# Edits to a Minibinder for a Putative Phage Head-Tail Adaptor from *Sphingobium*

Target, putative phage head-tail adaptor: MAFQPLRAGDLRTRIRIEVEGRVSNGQGGWTTAWSPVAVIWAKKVPLRGDEITRDSIQRAVSVTRFVIRHRSDVTAKHRIVEVKQVGEAYEVIGGPWNIRRIDDPYGRRDRLELDCEWQAGLG

Starting binder: MTILEEMFEEDIEQLLDQLEYDFEYDPEQAFKDVMDKLELIVKEMGYENSELYYEAKREIKRRYKELLEERKNQ

Modelled complex:
């Protein structure tokens, strides 16, 4: 597999990586709260169904690949949202996506490919 | 420092990291790519012709010169 550098100019999508936490609802139960891990630039690559691994069998699933610079703190427990800078905040404009697969395709620790599945109906 | 200024500085840190990663493959292209992205960020955040913009340019140029000097010493 021929190496091709991931260039700054290719990283055009702002994403927020989030981690799930639990917050007391004040009545002895819990609600889910997602906390930001980082807001970074990524390359967003939509994938077709025929690019999904054999384990992603024949279903109409929206799969998106996010390519980011290598980092050691991203796991499959995280989720991705696409964001846009608005004033002093980042507003969500896409997602959320579950991270299904994390890969370092060249083994060089220069990037990660995050293969993600859209979380329909998550609240 | 304001929240927007902090967001800008975080972007600049990412640009410096990108410069360092890309430098080894093509120094001049790495510098050009990062400077082009700085222009987009500045336009997006409204920092055209600001001191923050000029400081970011100086910081990226200084880092680029450092990387060039490190290469010459090897």
């Amino acid at each position: 597999m021929a190496f091709q550098p991931l260039r700054a100019g290719d990283l055009r999508t702002r994403i927020r990586i989030e981690v799930e936490g639990r917050v007391s609802n004040g009545q002895g139960g819990w609600t889910t709260a997602w906390s930001p891990v980082a807001v970074i630039w990524a390359k967003k690559v939509p994938l077709r169904g025929d690019e999904i691994t054999r384990d992603s069998i024949q279903r109409a699933v929206s799969v998106t690949r996010f390519v980011i610079r290598h980092r050691s703190d991203v796991t499959a427990k995280h989720r991705i949202v696409e964001v846009k800078q608005v004033g002093e905040a980042y507003e969500v404009i896409g997602g959320p996506w579950n991270i299904r697969r994390i890969d370092d395709p060249y083994g060089r620790r220069d990037r990660l490919e995050l293969d993600c599945e859209w979380q329909a109906g998550l609240g | 420092m304001t929240i927007l200024e902090e967001m800008f500085e975080e972007d600049i840190e990412q640009l410096l990291d990108q410069l360092e990663y890309d430098f080894e493959y093509d120094p001049e292209q790495a510098f050009k790519d990062v400077m082009d992205k700085l222009e987009l960020i500045v336009k997006e955040m409204g920092y055209e012709n600001s001191e923050l913009y000029y400081e970011a340019k100086r910081e990226i140029k200084r880092r680029y010169k450092e990387l060039l000097e490190e290469r010459k010493n090897q």

All structures and binding outcomes below were computed by models; none was measured.

## 1. D11A + Q18R

The mutant came out far behind the starting design in the prediction, so the start remained the running best. Both edits lay on binder helix 1. D11 had formed a salt bridge with target R14, and Q18 had packed against target A8 and L11. With A11 and R18 the model settled on no confident placement, so no new contacts can be read. Alanine cannot pair with R14, which may have contributed, but the two edits were not separated.

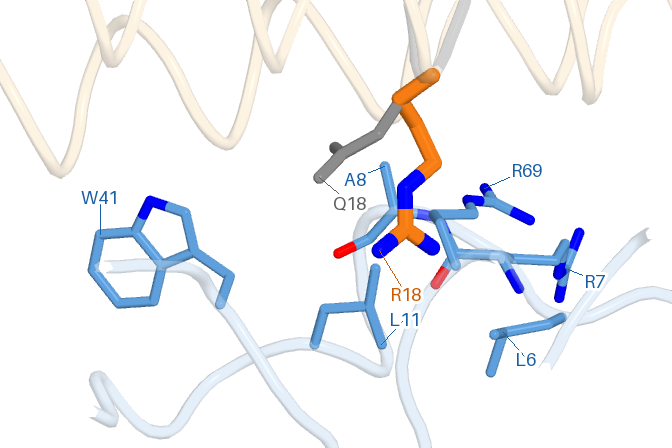
Close-up of Q18R, laid onto the earlier design's pose, with the old side chain in gray, the new one in orange and target residues L6, R7, A8, L11, W41 and R69 in blue. These views use one predicted model apiece and draw its polar contacts as dashes; some don't hold up in repeat predictions, and the text doesn't count them.

## 2. D33T

This single edit on binder helix 2 was predicted to destabilize the complex strongly, and it was dropped. D33 had made a salt bridge with target R7; T33 instead rested against target A8. Elsewhere, binder D22 gained contact with A8, while binder M7 lost A89. The likely reason is charge: threonine is neutral and cannot replace aspartate as a partner for R7.

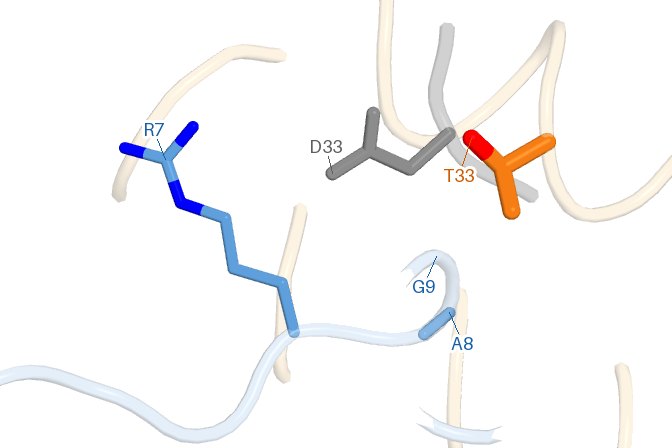
Close-up of D33T with target residues R7, A8 and G9.

## 3. Q18E + Y25P

Together these helix 1 edits were predicted to diminish binding, and the running best did not change. Q18 had packed on target A8 and L11, but E18 kept only A8. Y25 had covered target F3 and P5, and P25 held no lasting contact. The binder also lost the packing of Q14 on I40 and the salt bridge from D33 to R7. Losing the aromatic ring at position 25 probably hurt, though the pair leaves each edit's share unknown.

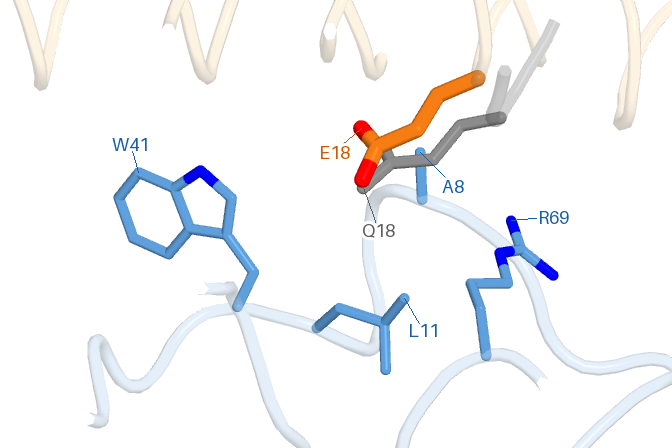
Close-up of Q18E with target residues A8, L11, W41 and R69.

## 4. L4V + K37A

The mutant was expected to reduce affinity, and neither edit was kept. On helix 1, L4 had packed on target Q85, whereas V4 packed on E88. On helix 2, K37 had packed on A8 and W41 and hydrogen-bonded to the backbone of L11; A37 retained only A8. Binder Q14 lost its contacts with V39 and I40, and M7 lost A89. New contacts from Y25 to R108 and from L40 to R12 did not make up the difference. Alanine's short, nonpolar side chain cannot do the work of lysine, a plausible part of the cost.

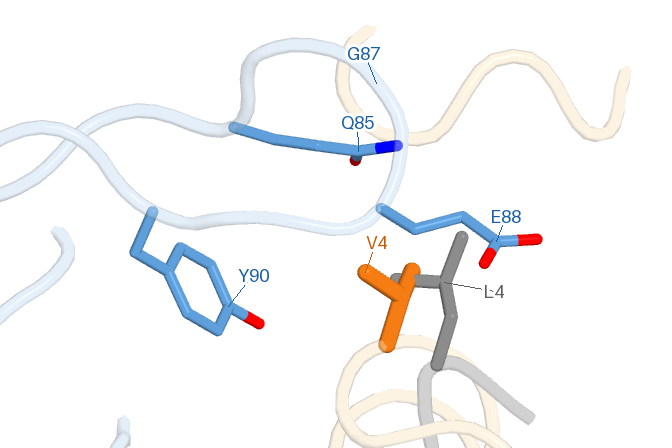
Close-up of L4V, with the old binder laid onto the new pose and target residues Q85, G87, E88 and Y90.

## 5. E44Q

This lone edit on helix 2 came out far behind in the prediction, leaving the starting design as the running best. E44 had formed a salt bridge with target R14. For Q44 the model found no placement it could trust, so the replacement's contacts are unknown. Glutamine is close to glutamate in size but carries no charge, which suggests that the negative charge facing R14 mattered.

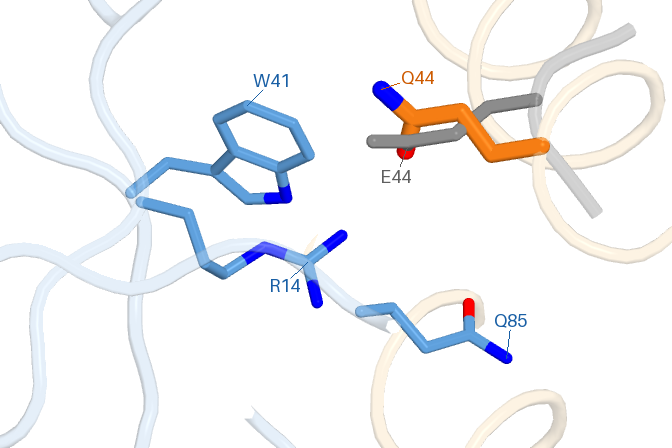
Close-up of E44Q with target residues R14, W41 and Q85.

## 6. D11Q + Q18Y

The mutant was predicted to boost binding and became the new running best, carrying both helix 1 edits forward. Q11 exchanged D11's salt bridge with target R14 for hydrogen bonds to R14 and Q85. Y18 kept Q18's packing on A8 and L11 and extended it to W41 and R69. Binder L4 also gained E88, and D33 gained a hydrogen bond to the backbone of G9, while M7 lost A89. Tyrosine's larger aromatic surface offers a likely reason, although the credit cannot be divided within the pair.

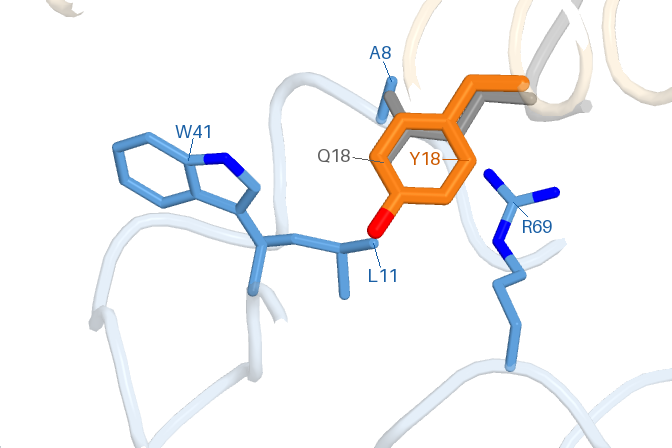
Close-up of Q18Y with target residues A8, L11, W41 and R69.

## 7. Y18Q

Returning position 18 to glutamine, with Q11 left in place, was predicted to destabilize the complex strongly. The edit was rejected. Y18 had packed on target A8, L11, W41 and R69; with Q18 the model gave no reliable placement from which to read contacts. Because nothing else changed, this mutant isolated the value of Y18 in the presence of Q11. The smaller, non-aromatic side chain probably could not fill the same role.

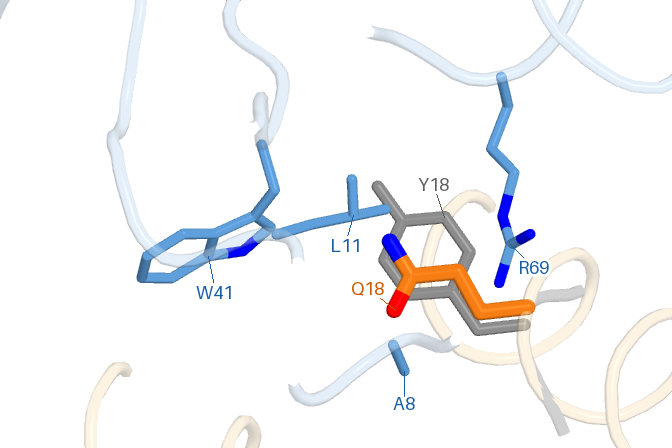
Close-up of Y18Q with target residues A8, L11, W41 and R69.

## 8. M7I + Y25F

This helix 1 pair came out behind in the prediction, and the running best kept M7 and Y25. M7 had packed on target Q85, E88 and Y90, but I7 reached only Y90. F25 preserved Y25's packing on F3 and P5. Binder Q11 also lost its hydrogen bond to Q85. The narrower contact at position 7 may explain the result, but the loss of tyrosine's hydroxyl at position 25 cannot be excluded.

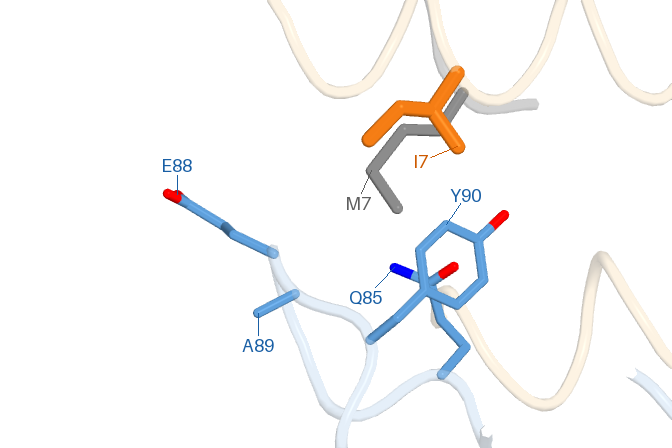
Close-up of M7I with target residues Q85, E88, A89 and Y90.

## 9. L4A

Shortening this helix 1 side chain was expected to enhance affinity, and A4 entered the running best. Both L4 and A4 packed on target E88. Elsewhere the changes were mixed: binder M7 regained A89, while Q11 lost its hydrogen bond to R14 and Y25 lost F3. These contacts do not clearly account for the gain. They show only that the smaller residue could still touch E88.

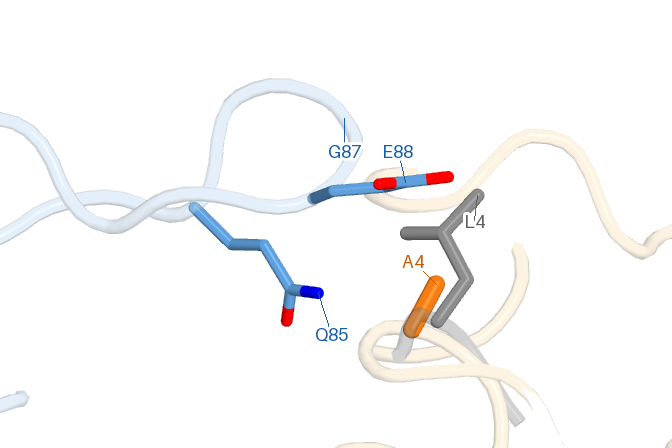
Close-up of L4A with target residues Q85, G87 and E88.

## 10. Q11D + Y18F

The mutant was predicted to diminish binding, so Q11 and Y18 stayed. D11 replaced Q11's hydrogen bond to target Q85 with a salt bridge to R14, but binder E44 lost its own salt bridge to that same arginine. F18 kept all of Y18's packing, on A8, L11, W41 and R69. Binder I41 gained W41 as L40 lost it. One inference is that D11 merely took over R14 from E44; the missing hydroxyl at position 18 may also have mattered.

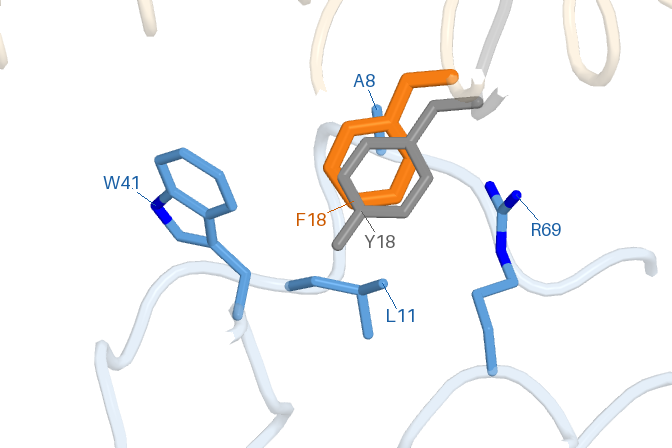
Close-up of Y18F with target residues A8, L11, W41 and R69.

## 11. D26E + K37R

Despite adding a salt bridge, this pair was expected to reduce affinity and was not adopted. D26, in the loop between the binder's helices, had no steady contact; E26 paired with target R7. On helix 2, R37 kept K37's hydrogen bonds to the backbone of A8 and L11 and its packing on W41, but lost the packing on A8 and L11. Binder Y18 also lost W41, and D33 lost A8. The bulkier arginine may have fitted less well, but the edits were not tested apart.

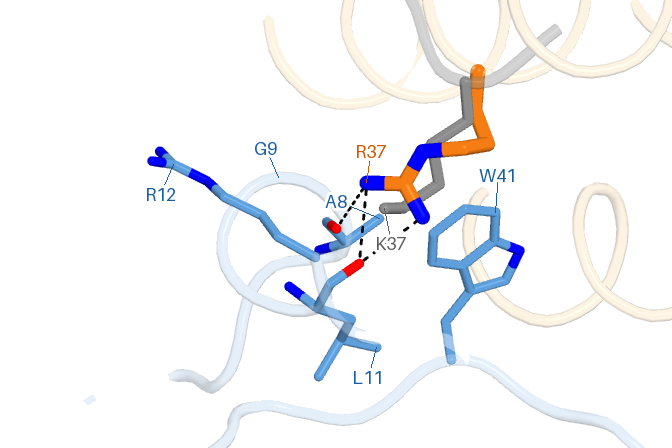
Close-up of K37R with target residues A8, G9, L11, R12 and W41.

## 12. Q11E + I41E

This mutant fell far behind in the prediction, and the running best was unchanged. E11 on helix 1 gave up Q11's hydrogen bond to target Q85 for a salt bridge with R14 and a hydrogen bond to W41. I41 on helix 2 had made only marginal contact with R14 and W41; E41 formed a salt bridge with R14 and a hydrogen bond to Q85. On contacts alone the result is surprising. Crowding several negative side chains around one arginine may have been costly.

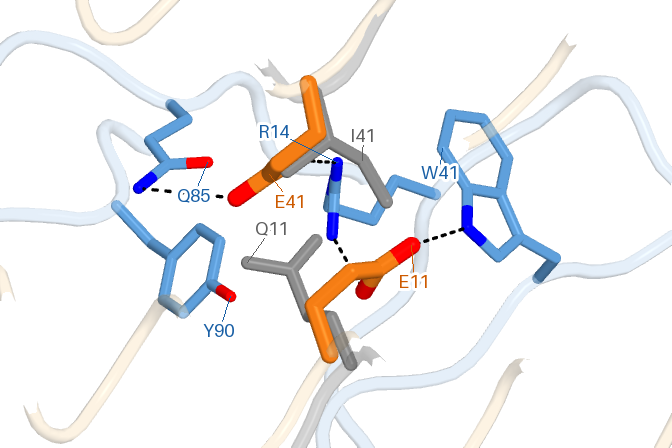
Close-up of Q11E + I41E with target residues R14, W41, Q85 and Y90.

## 13. Q29R + A30G

This pair on helix 2 was predicted to stabilize the complex, and both edits joined the running best. Neither Q29 nor A30 had held a steady contact in the design being edited. R29 packed on target R7 despite their like charges, while G30 still touched nothing. Binder Y21 gained packing on P5 and L6 and a hydrogen bond to the backbone of L6, though M7 lost A89. The improvement around Y21 fits the outcome, but the contacts do not show which edit brought it about.

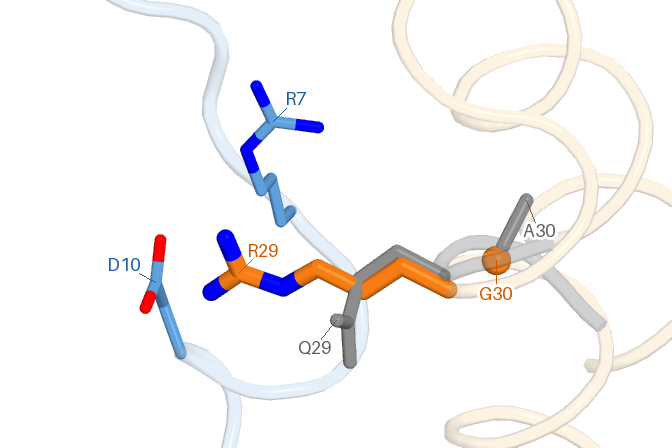
Close-up of Q29R + A30G with target residues R7 and D10.

## 14. Q11H

The prediction barely separated this helix 1 mutant from the running best, which kept Q11. Q11 had hydrogen-bonded to target R14 and Q85. H11 kept the bond to Q85, lost the one to R14, and gained both a hydrogen bond and packing with Y90. The exchange looks balanced: both side chains are polar, and histidine's aromatic ring suits a tyrosine neighbor.

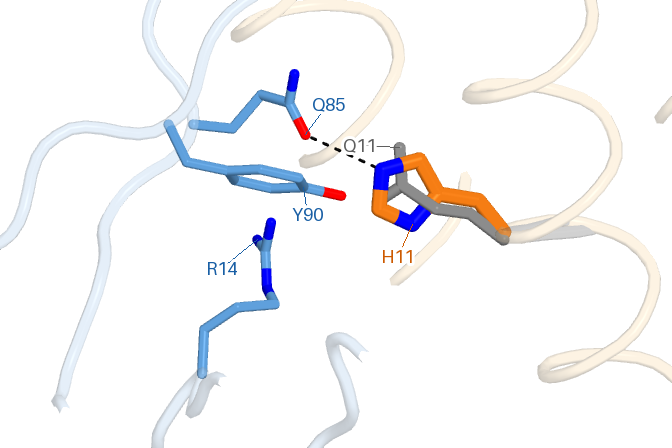
Close-up of Q11H with target residues R14, Q85 and Y90.

## 15. Y21V + K37M

The mutant came out behind in the prediction, and neither edit was carried forward. On helix 1, Y21 had packed on target P5, L6, R69 and D110, with hydrogen bonds to D110 and the backbone of L6; V21 kept only R69. On helix 2, M37 packed on A8 and W41 but lost K37's hydrogen bonds to the backbone of A8 and L11. Gains by binder I3 and M7 did not compensate. Both replacements removed polar groups, a likely shared cause.

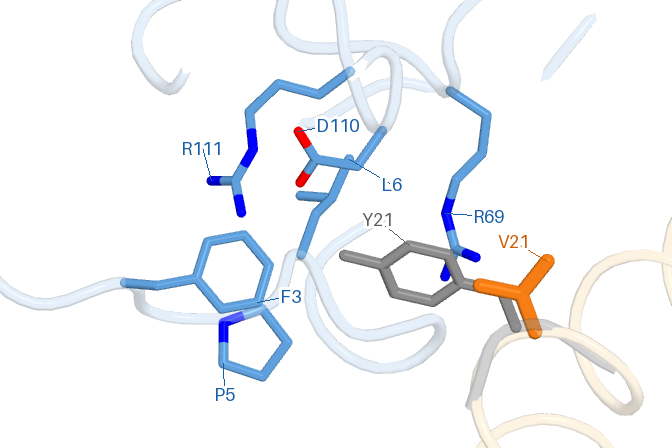
Close-up of Y21V with target residues F3, P5, L6, R69, D110 and R111.

## 16. A4K + Y18E

These helix 1 edits were together predicted to diminish binding, so A4 and Y18 remained. K4 packed on target E88, as A4 had. Y18 had packed on L11, W41 and R69 and hydrogen-bonded to the backbone of W41; E18 contacted A8 and formed a salt bridge with R69. Binder Y21 also lost P5 and L6. The new charge pair apparently did not repay the lost aromatic packing, though K4 may have contributed.

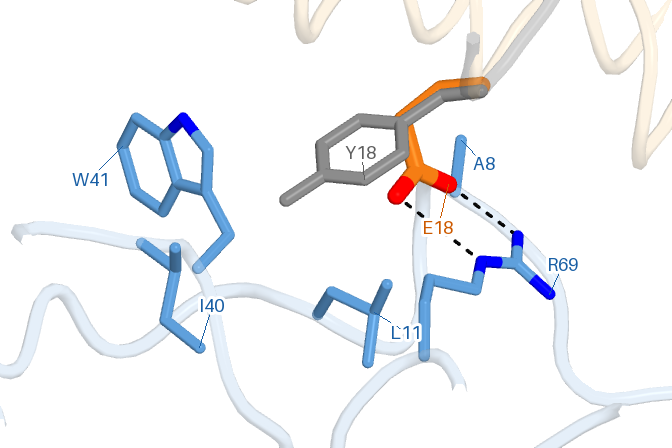
Close-up of Y18E with target residues A8, L11, I40, W41 and R69.

## 17. M45R

This helix 2 edit left predicted binding about level, and M45 was retained. M45 had packed on target Q85 and E88. R45 kept both, added G87 and formed a hydrogen bond to Q85. Nearby, binder E44 gained a hydrogen bond to Q85 and Y47 gained packing on E88. The extra contacts brought no clear predicted benefit, and nothing in the modelled interface explains why.

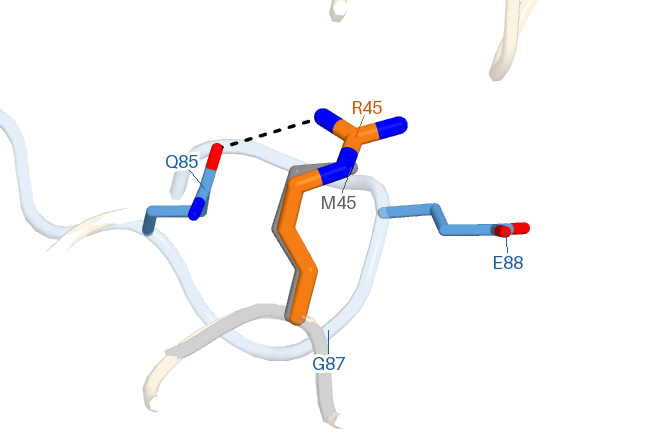
Close-up of M45R with target residues Q85, G87 and E88.

## Final design

The overall best was the mutant from trial 13, which carries L4A, D11Q, Q18Y, Q29R and A30G. It was predicted to bind far better than the starting design, with a confidently modelled interface.

Final binder: MTIAEEMFEEQIEQLLDYLEYDFEYDPERGFKDVMDKLELIVKEMGYENSELYYEAKREIKRRYKELLEERKNQ

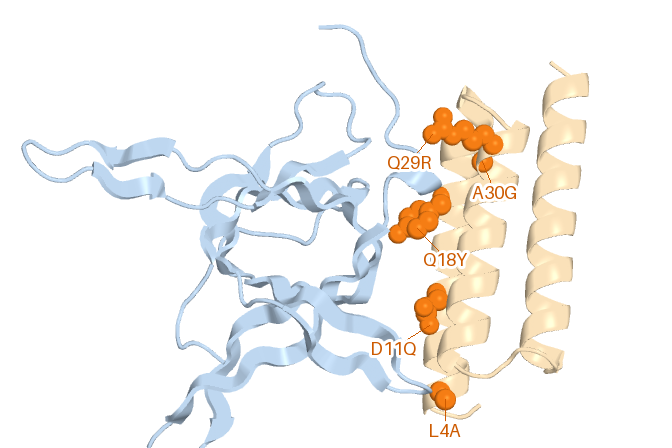
The whole final complex, with the target in pale blue, the binder in pale orange and the side chains that differ from the start as orange spheres.

## What this target wants from a binder

The predictions favor negative side chains at two helix 2 positions: D33, near target R7 and G9, and E44, beside R14. Neutral replacements at either position, each tested alone, were strongly disfavored.

On helix 1, they favor tyrosine at position 18, against target L11, W41 and R69. Glutamine alone was much worse there; phenylalanine and glutamate also lost ground, but in paired edits. Position 11 favors a neutral polar residue, with glutamine and histidine about equal. Acidic residues there did worse in later pairs, despite reaching R14.

Tyrosines at 21 and 25 appear useful against the target's F3, P5 and L6, and K37 against L11 and W41. Every replacement tried at these three positions came out behind, but always alongside another edit. Position 4 favors small alanine over leucine, while position 45 tolerates methionine or arginine. The benefit of R29 and G30 is known only for the pair.

The predictions advise against giving up the charges at 33 and 44 or the aromatic ring at 18. They also caution against counting contacts: several mutants gained salt bridges and still ranked lower.